Mutations in an antibody Fv against citrate lyase acyl carrier protein

The binder covers a helical stretch of the bacterial citrate lyase acyl carrier protein and the strand beside it, a largely polar surface that carries both positive and negative charges.

Target sequence: MEILNNAIAGTLESSDAQVQVFPQKGELNIHVESSVMNQYGRQIKLTAENTLKQLGVTEGKLIIIDKGALECTLKARIECAVFRSCGQSETNIPWEVL

Starting Fv: VH: QVQLVQSGAEVKKPGASVKVSCRASGYTIADHDTHWVRQAPGQGLEWMGWSLANNGVTNYTQKFQGRVTLTTDTSINTAYMELSRLRPDDTAVYYCARDIYVGSDSSYLDPWGQGTLVTVSS VL: QSVLTQPPSASGSPGQSVTISCTGTSNGNGYMSVVSWYQHHPGKAPKLMIYESSKRASGVPDRFSGSKSGNTASLTVSGLQAEDEADYYCNSEKSVTTLVFGGGTKLTVL

Here is the predicted structure of the unmutated complex.
């Protein structure tokens, strides 16, 4: 998949993560802020990298603001933001990559 | 008062394994990633990988995948680095270090362990 | 992958100022991220000097300062003292989940 437009998913509420995605050529950039950055910052970055790899995303910029999201929640927010960024909706989500 | 204390120097033969311990005091090891860095004689610092104590997630440079195992025993507040199939060019001082995040995407390593010399020779 | 290039050596007389550069090769980030600097005396653990490109670590003298402009970070040691003779390493993210050190700079106090 390819990030073609700005998109957002998730919230800034406790136990959630807000994920913003932006088109960017030639590289993949992942910016993370977390209320548990020292404890989970590397894991959050790794989860984001792996999720984007599964979606076939090789370039773009993500801004992730984590408020203590579970790994599964974070993955779902990243997937949703990426799907929205390429014009896909909930009805067009490729189930085999979820 | 925050410190990392490593196990003592080791002499190994090629093909053996070594396991270096890194005990944390003044903080809970589960709350931070632990990084491993080595310095071969006459060389600079080489980052090897990190481990997250809370759930055992690890990441290594490709150079060490298949030979390095990073583990943590949170009950004794100690991280471990095991390097297998040792070669003479694995002779180095091995350091552990605590990862501290500051700001959004900035981190640094503080404190560092005192280092563990591993010598690999016939 | 990112490479951090440092001069292999630097020198200055006591009381002078010396600047050590750290230049990143553009790669997956499009720019060098924030940088930390470590002082390494032979036989001791590396010591954090500067984090977030310009902030001094606790207990580090005011004569150490850091800056970053584009893909180049700088460590400046003013009021050079004999104890400042050491190796200095810059460090930055190489990728989202990995780190890299510069090759190191041996600072000699003349």
């Amino acid at each position: 998949m390819e990030i073609l437009n700005n998109a957002i998913a998730g919230t800034l509420e406790s136990s959630d993560a807000q994920v913003q995605v932006f088109p960017q050529k030639g590289e993949l950039n992942i910016h993370v802020e977390s209320s548990v950055m020292n404890q989970y910052g590397r894991q959050i970055k790794l989860t984001a990298e792996n999720t984007l790899k599964q979606l076939g995303v090789t370039e773009g910029k993500l801004i992730i603001i984590d408020k203590g999201a579970l790994e599964c929640t974070l993955k779902a927010r990243i997937e949703c933001a990426v799907f929205r960024s390429c014009g896909q909706s909930e009805t067009n989500i490729p189930w085999e990559v979820l | 008062q925050v410190q990392l204390v490593q196990s003592g120097a080791e002499v190994k033969k090629p093909g053996a394994s070594v396991k270096v311990s890194c005990r944390a005091s003044g903080y809970t090891i589960a709350d931070h990633d632990t990084h491993w860095v080595r310095q071969a004689p006459g060389q600079g610092l080489e980052w090897m990988g990190w481990s997250l104590a809370n759930n055992g997630v690890t990441n290594y440079t490709q150079k060490f995948q298949g030979r390095v195992t990073l583990t943590t025993d949170t009950s004794i507040n100690t991280a471990y680095m095991e390097l297998s199939r040792l070669r003479p060019d694995d002779t180095a001082v091995y350091y552990c270090a605590r990862d501290i995040y500051v700001g959004s995407d900035s981190s640094y390593l503080d404190p560092w362990g005192q280092g563990t010399l591993v010598t690999v020779s016939s | 992958q990112s490479v951090l290039t440092q001069p292999p050596s630097a020198s200055g007389s006591p009381g002078q100022s010396v600047t050590i550069s750290c230049t990143g090769t553009s790669n997956g980030n499009g720019y060098m991220s924030v940088v930390s600097w470590y002082q390494h005396h032979p036989g001791k653990a590396p010591k954090l000097m500067i984090y977030e490109s310009s902030k001094r670590a606790s207990g580090v003298p005011d004569r150490f300062s850091g800056s970053k402009s584009g893909n180049t970070a700088s460590l400046t040691v003013s009021g050079l003292q004999a104890e400042d003779e050491a190796d200095y390493y810059c460090n930055s993210e190489k990728s989202v989940t990995t780190l890299v050190f510069g090759g190191g700079t041996k600072l000699t106090v003349l």

All structures and binding outcomes here are computed, and none has been tested by experiment. H: and L: mark the binder's heavy and light chains, and residues without a prefix belong to the target. Numbering runs sequentially along each chain and follows no antibody scheme. Each variant is built on and compared with the parent, the best design up to that point.

Variant 1. Consider lysine in place of H:Asp33, a CDR-H1 residue that lies against Arg42 and forms a salt bridge with it. Predicted affinity falls far below the parent's. The variant cannot be placed reliably on the target, probably because an attractive charge pair has become a repulsive one.

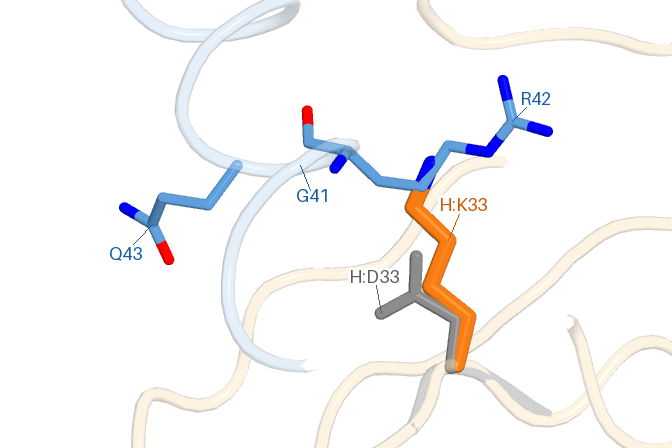
Lysine in place of H:Asp33, laid onto the parent's pose near Gly41, Arg42 and Gln43, with the old side chain gray, the new one orange and target residues blue. Only one of the repeated predictions is pictured each time, with dashes for its possible hydrogen bonds; only those that persist from model to model count as bonds in the text.

Variant 2. The same partner of Arg42, H:Asp33, becomes glutamate. Predicted binding stays about level. Glutamate keeps the salt bridge and packing and adds a hydrogen bond to the Arg42 backbone, while H:Leu52 loses contact with Gln43. Charge appears to matter more here than length. The parent keeps aspartate.

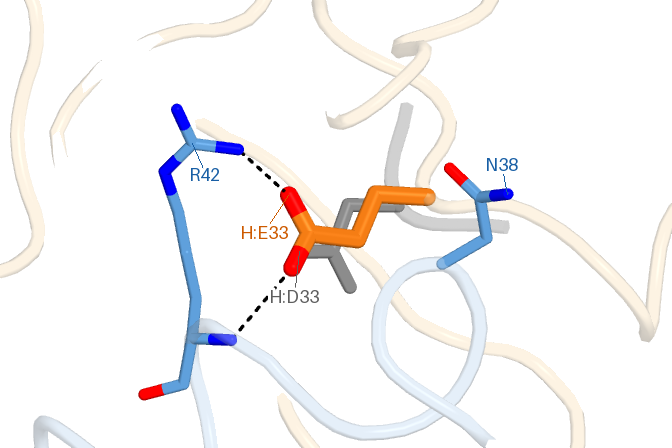
Glutamate in place of H:Asp33, with Asn38 and Arg42.

Variant 3. Glutamate replaces H:Asn54, which rests on Tyr40, and histidine replaces H:Tyr101, which covers Met37, Asn38, Gly41 and Arg42 and hydrogen-bonds to Asn38 and Arg42. Lysine replaces H:Ser104, a hydrogen-bond partner of His31, and asparagine replaces L:Gly30, which grazes Glu27. The variant is predicted to engage the target less strongly than the parent. No dependable pose emerges. A smaller ring at H:101 may cover the helix less well, but any of the mutations could be responsible.

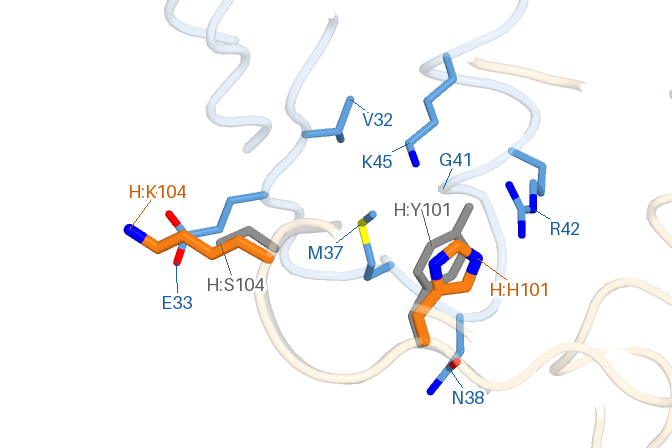
Histidine in place of H:Tyr101 and lysine in place of H:Ser104, with target residues including Met37, Asn38 and Arg42.

Variant 4. Proline takes the place of H:Ser104, which touches and hydrogen-bonds to His31 from CDR-H3. The mutation is predicted to be roughly neutral. Proline gives up the hydrogen bond but lies against His31 and Glu33, so packing may compensate for the lost hydroxyl. Serine stays.

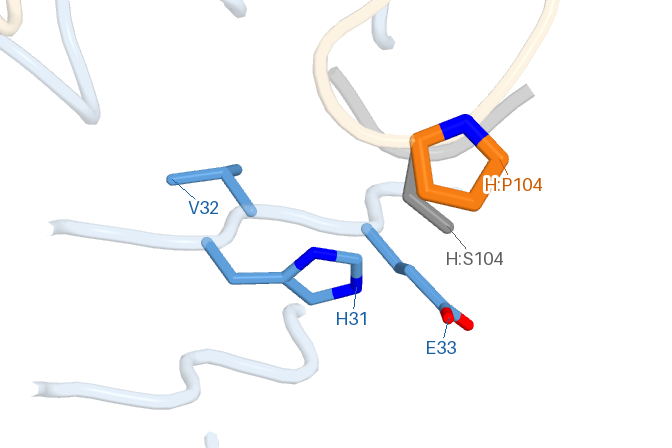
Proline in place of H:Ser104, with His31, Val32 and Glu33.

Variant 5. Glutamate replaces H:Asp99, which is salt-bridged to Arg42, and leucine replaces H:Ser104 at His31. Near Glu27, aspartate replaces L:Asn29, which has a backbone hydrogen bond to it, and methionine replaces L:Gly30. In the model this is a strongly affinity-reducing change, and the binding geometry is unresolved. A new acid near Glu27 and extra bulk beside the strand are both plausible causes, though neither is isolated.

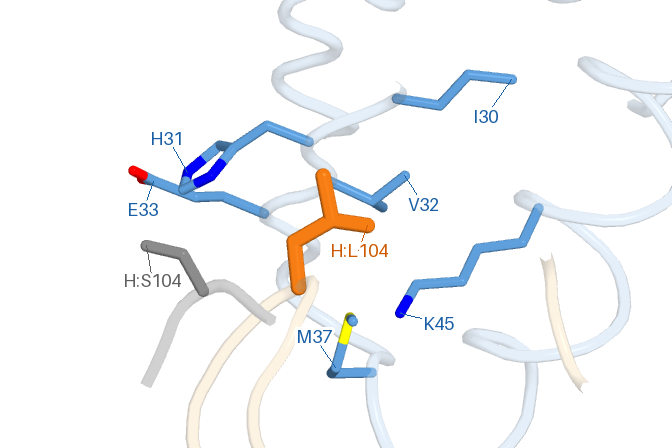
Leucine in place of H:Ser104, laid onto the parent's pose, with target residues including His31, Val32 and Glu33.

Variant 6. Isoleucine goes in place of H:Leu52, which sits against Gln43 in CDR-H2. The predicted effect on affinity is a large benefit. Isoleucine reaches Tyr40 as well as Gln43, and H:Asp105 gains a salt bridge with Lys45. The two side chains are isomers, so shape is the likely reason: branching nearer the backbone may seat the loop better on the helix. This variant becomes the parent.

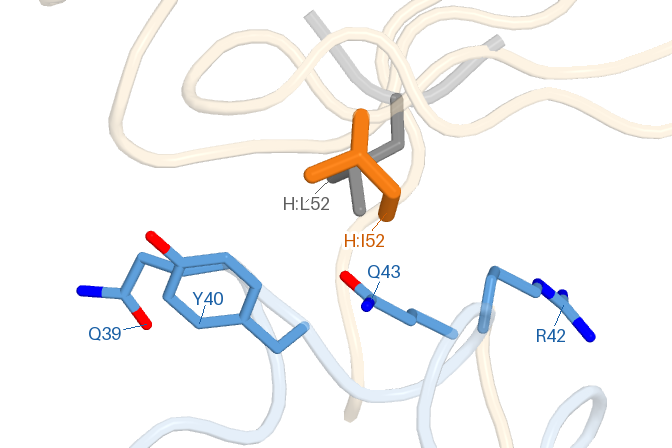
Isoleucine in place of H:Leu52, with Gln39, Tyr40, Arg42 and Gln43.

Variant 7. Consider glutamate in place of H:Asp31, at the fringe of Asn38 and Gln39, and arginine in place of H:Asn54, which touches and hydrogen-bonds to Tyr40. With them come glutamate for H:Asp99, paired with Arg42, and tryptophan for H:Tyr101, which spans Met37 to Arg42. Predicted affinity is raised.

H:Glu31 remains peripheral, H:Arg54 stays on Tyr40 and bonds to the Gln39 backbone, and H:Glu99 keeps the salt bridge. H:Trp101 holds Met37, Asn38 and Arg42 and extends to Lys45, though its hydrogen bond to Arg42 is gone, as is that of H:Ser107. H:Ile52 shifts from Tyr40 to Arg42, and H:Asp105 gains a backbone-to-backbone bond with Val32. The broader ring may help, but the gain belongs to the set, and all four mutations are carried forward.

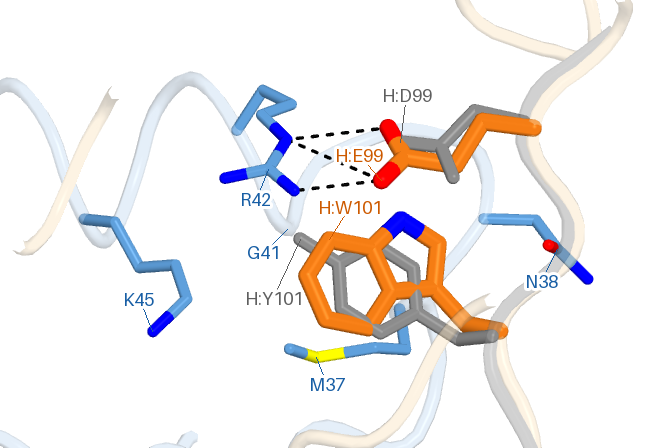
Tryptophan in place of H:Tyr101 and glutamate in place of H:Asp99, with Met37, Asn38, Gly41, Arg42 and Lys45.

Variant 8. With threonine in place of H:Ile100, a CDR-H3 residue that only brushes Asn38, computed binding stays about level. Threonine makes the same marginal contact, suggesting that the target is fairly indifferent to this change in polarity. Isoleucine is retained.

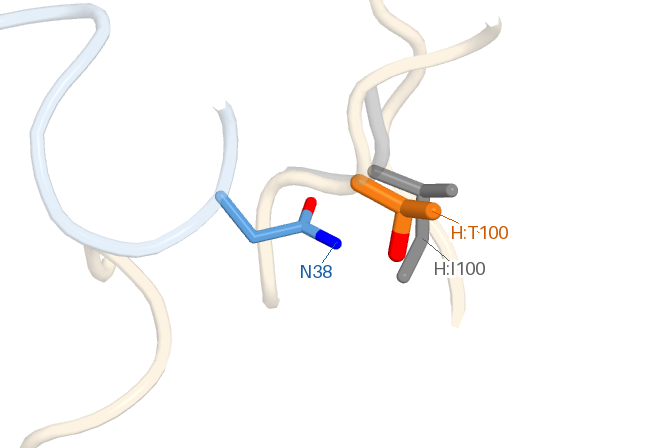
Threonine in place of H:Ile100, with Asn38.

Variant 9. Leucine returns in place of H:Ile52, which now lies against Arg42 and Gln43. The variant is predicted to engage the target much less strongly than the parent. Leucine touches only Gln43, H:Arg54 trades its bond to the Gln39 backbone for one to Tyr40, and H:Asp105 loses its backbone-to-backbone bond with Val32. New polar contacts to His31 and Arg42 do not make up the loss. Isoleucine is thus favored in two different backgrounds, probably for its fit, and it stays.

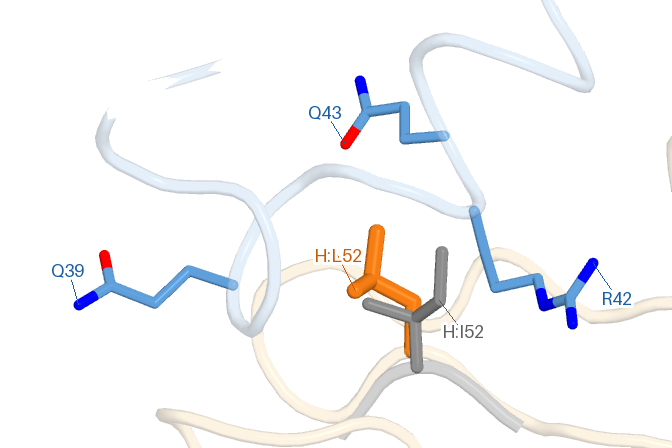
Leucine in place of H:Ile52, with Gln39, Arg42 and Gln43.

Variant 10. Tryptophan replaces H:Ile52 at Arg42 and Gln43, and proline replaces H:Ile100 near Asn38. Glycine replaces H:Asp105, which contacts His31, bonds to the Val32 backbone and pairs with Lys45. Serine replaces L:Thr97, which lies on Lys45, Leu46 and Glu49 and hydrogen-bonds to the last. The combination is predicted to be highly detrimental and yields no trustworthy model of the complex. Crowding at H:52, altered CDR-H3 geometry and the missing acid could each contribute.

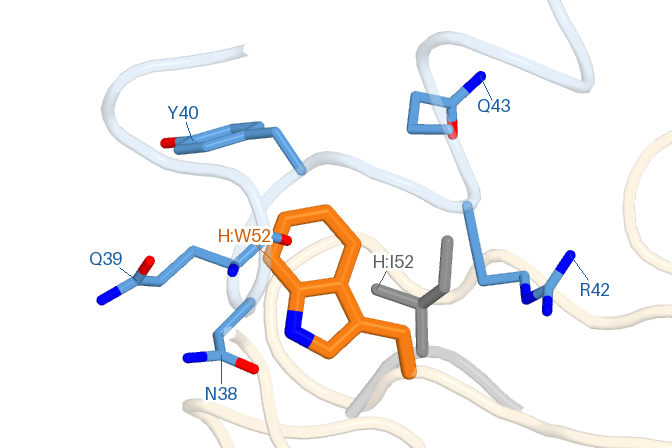
Tryptophan in place of H:Ile52, laid onto the parent's pose, with the target's Asn38, Gln39, Tyr40, Arg42 and Gln43.

Variant 11. Phenylalanine replaces H:Ile52 at Arg42 and Gln43, and aspartate replaces H:Arg54 at Gln39 and Tyr40. Isoleucine replaces L:Gly28, which has no lasting target contact, and alanine replaces L:Ser95, at the edge of Glu49. The computed result is a sharp reduction in affinity. Phenylalanine meets Gln39, Tyr40 and Gln43 but leaves Arg42, and aspartate keeps only a hydrogen bond to Tyr40. L:Thr97 loses its packing against Glu49. The ring at H:52 may fit poorly despite its wider reach, though it is not tested alone.

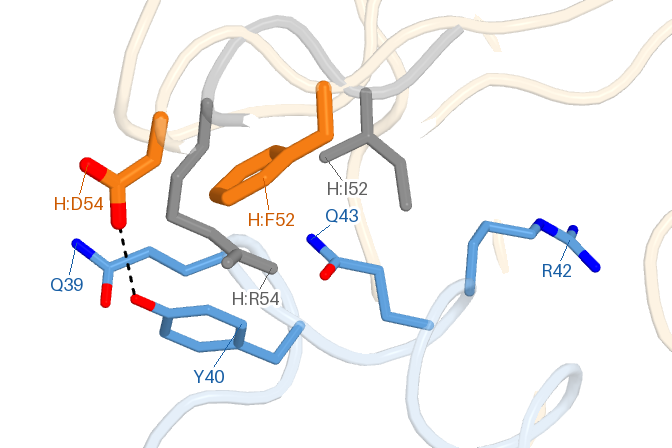
Phenylalanine in place of H:Ile52 and aspartate in place of H:Arg54, with Gln39, Tyr40, Arg42 and Gln43.

Variant 12. Methionine replaces H:Trp101, which covers Met37, Asn38, Arg42 and Lys45. Three marginal contacts also change: leucine for H:Val57 near Gln43 and Leu46, tyrosine for H:Ile100 near Asn38, and serine for L:Leu99 near Arg42. The expected effect on affinity is severely detrimental. Methionine keeps the backbone hydrogen bond to Asn38 and touches Met37, Gly41 and Arg42, but no longer packs against Asn38 or Lys45. H:Ile52 also leaves Gln43. A flexible chain may be a poor substitute for a flat ring, although the other mutations could share the blame.

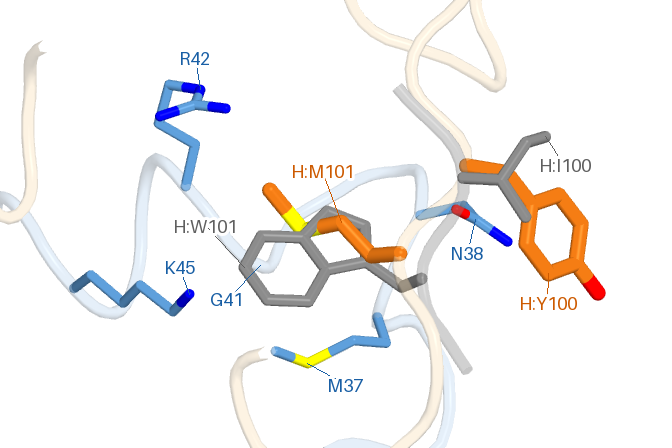
Methionine in place of H:Trp101 and tyrosine in place of H:Ile100, with Met37, Asn38, Gly41, Arg42 and Lys45.

Variant 13. Consider aspartate in place of H:Glu99, the partner of Arg42, and glycine in place of H:Ser104, which contacts His31 and Glu33. Phenylalanine also replaces L:Ser26, which makes no regular contact, and aspartate replaces L:Asn29, close to Glu27 and Leu28. Predicted affinity is greatly lowered. The Arg42 salt bridge survives and phenylalanine reaches Glu27, but glycine only skims the target. H:Asp105 loses its Lys45 salt bridge and its backbone-to-backbone bond with Val32. A looser CDR-H3 is one possible cause, and the acid at L:29, shared with variant 5, is another.

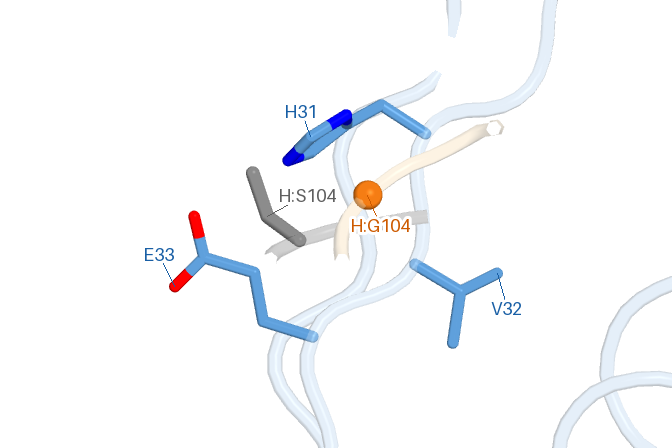
Glycine in place of H:Ser104, with His31, Val32 and Glu33.

Variant 14. Isoleucine replaces H:Ala30 in CDR-H1 and aspartate replaces L:Val34 in CDR-L1, and neither old residue consistently touches the target. Predicted binding rises. H:Ile30 just grazes Gln39, L:Asp34 stays out of contact, and H:Asp105 loses its backbone-to-backbone bond with Val32, so the contacts do not explain the gain. Both mutations pass into the new parent.

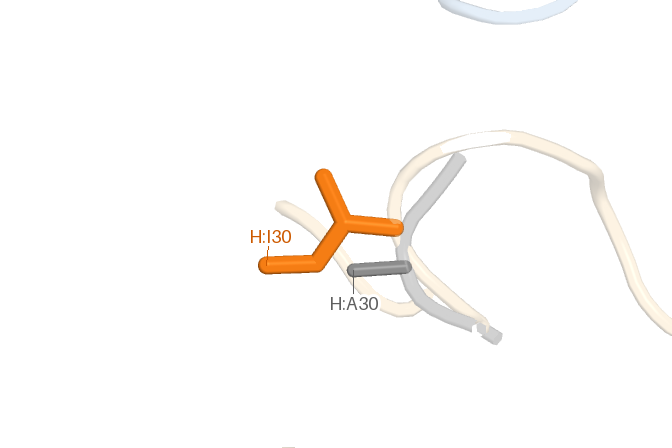
Isoleucine in place of H:Ala30, with no target residue near enough to draw.

Variant 15. Alanine replaces H:Ile30 near Gln39, and threonine replaces H:Ile100 near Asn38. Asparagine replaces both H:His32, which touches and hydrogen-bonds to Asn38, and H:Arg54, which contacts Gln39 and Tyr40. The variant is predicted to engage the target about as strongly as the parent. H:Asn32 largely releases Asn38, but H:Asp33 gains a backbone bond to it, and H:Asn54 packs against and hydrogen-bonds to Tyr40. H:Ile52 moves from Arg42 to Tyr40. These exchanges may simply balance, and the parent is kept.

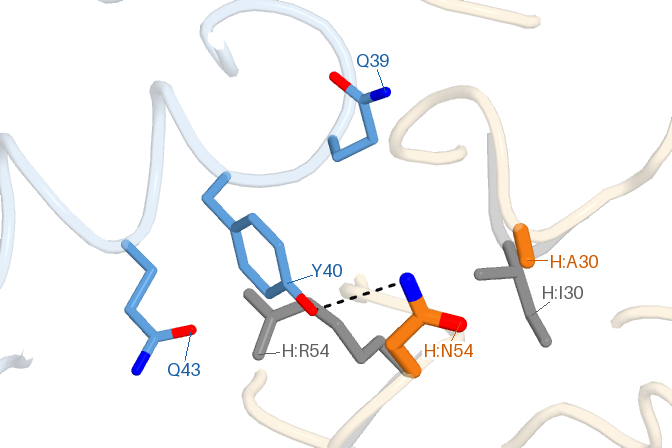
Asparagine in place of H:Arg54 and alanine in place of H:Ile30, with Gln39, Tyr40 and Gln43.

Variant 16. Tyrosine replaces H:Trp50, which lies against Arg42 in CDR-H2, and arginine replaces L:Tyr31, which rests on the target's Asn29. The pair is predicted to be very detrimental to binding. H:Tyr50 touches Arg42 and Leu46, but H:Asp33 and H:Ile52 lose their packing on Arg42, and H:Asn55 loses its bond to Gln43. L:Arg31 makes no stable contact. The loss could stem from a less snug enclosure of Arg42, from the missing ring at Asn29, or from both.

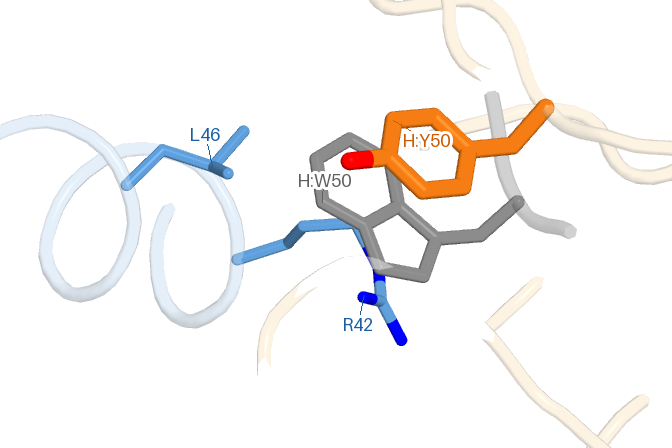
Tyrosine in place of H:Trp50, with Arg42 and Leu46.

Variant 17. Leucine in place of H:Ile30, which lightly touches Gln39, is an essentially affinity-neutral change in the model. Leucine has no persistent target contact. The same exchange is costly at H:52, so branching probably matters where a side chain is pressed against the target and much less at the rim. The parent is unchanged.

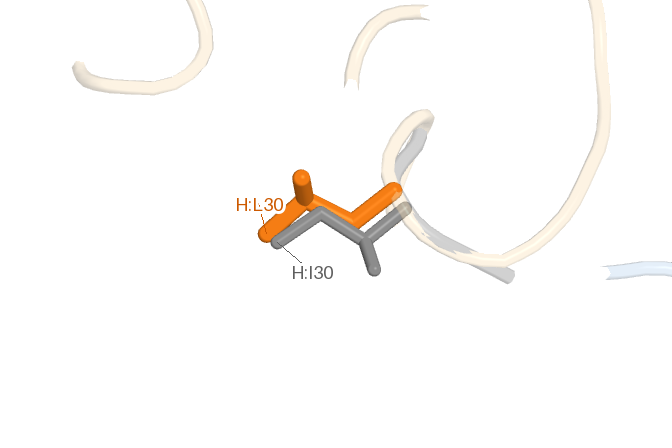
Leucine in place of H:Ile30, with no target residue close enough to show.

Variant 18. Glycine replaces L:Ser26, a CDR-L1 residue in glancing contact with Glu27. No appreciable effect on affinity is expected. Glycine loses that contact while L:Asn27 settles against Glu27, suggesting that this edge of the interface rearranges at little cost. The mutation is not adopted.

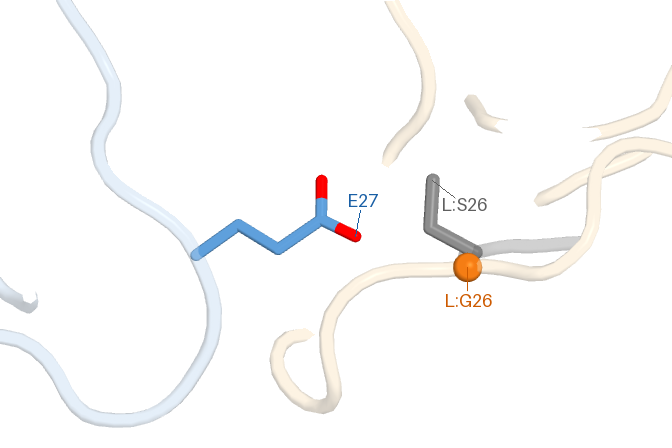
Glycine in place of L:Ser26, with Glu27.

The best design overall is variant 14, which has a confidently modelled interface and is predicted to bind far better than the start. It carries H:Ile30, H:Glu31, H:Ile52, H:Arg54, H:Glu99, H:Trp101 and L:Asp34.

Final Fv: VH: QVQLVQSGAEVKKPGASVKVSCRASGYTIIEHDTHWVRQAPGQGLEWMGWSIARNGVTNYTQKFQGRVTLTTDTSINTAYMELSRLRPDDTAVYYCAREIWVGSDSSYLDPWGQGTLVTVSS VL: QSVLTQPPSASGSPGQSVTISCTGTSNGNGYMSDVSWYQHHPGKAPKLMIYESSKRASGVPDRFSGSKSGNTASLTVSGLQAEDEADYYCNSEKSVTTLVFGGGTKLTVL

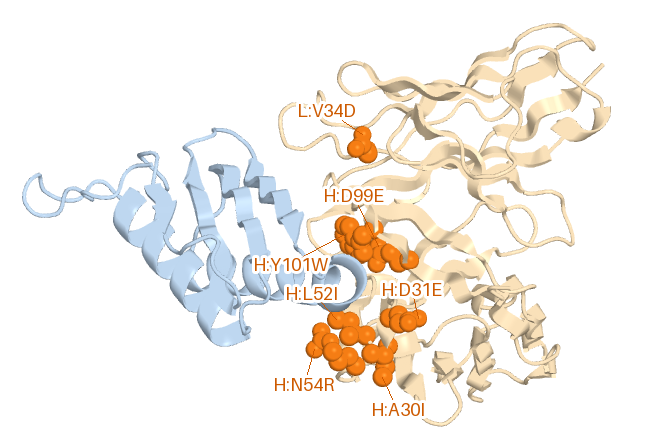
The final complex, with the target pale blue, the binder pale orange and the side chains that differ from the start as orange spheres.

The predictions favor a binder that surrounds Arg42 with acids and nonpolar surface. That means aspartate or glutamate at H:33, an acid at H:99 for the salt bridge, and broad aromatic rings at H:50 and H:101, the latter lying along the helix from Met37 to Lys45. The clearest single preference is for isoleucine over leucine at H:52, against Arg42 and Gln43.

Around this core, the favored design pairs Lys45 with the acids H:Asp105 and L:Glu93. It offers hydrogen-bonding side chains to Asn38 from H:His32, to Gln43 from H:Asn55 and to Glu49 from L:Thr97, while L:Val96 packs against the target's Ile30 and L:Tyr31 against its Asn29. These roles come mainly from the modelled structure. Arginine or asparagine can serve at H:54 beside Tyr40, and H:30, H:100, H:104 and L:26 each tolerate the one substitution tried there alone.

The predictions argue most directly against a positive charge at H:33 and leucine at H:52. Aromatics at H:52, smaller side chains at H:50 or H:101, glycine at H:104 or H:105, and aspartate at L:29 also call for caution, though each appears only in combination with other mutations.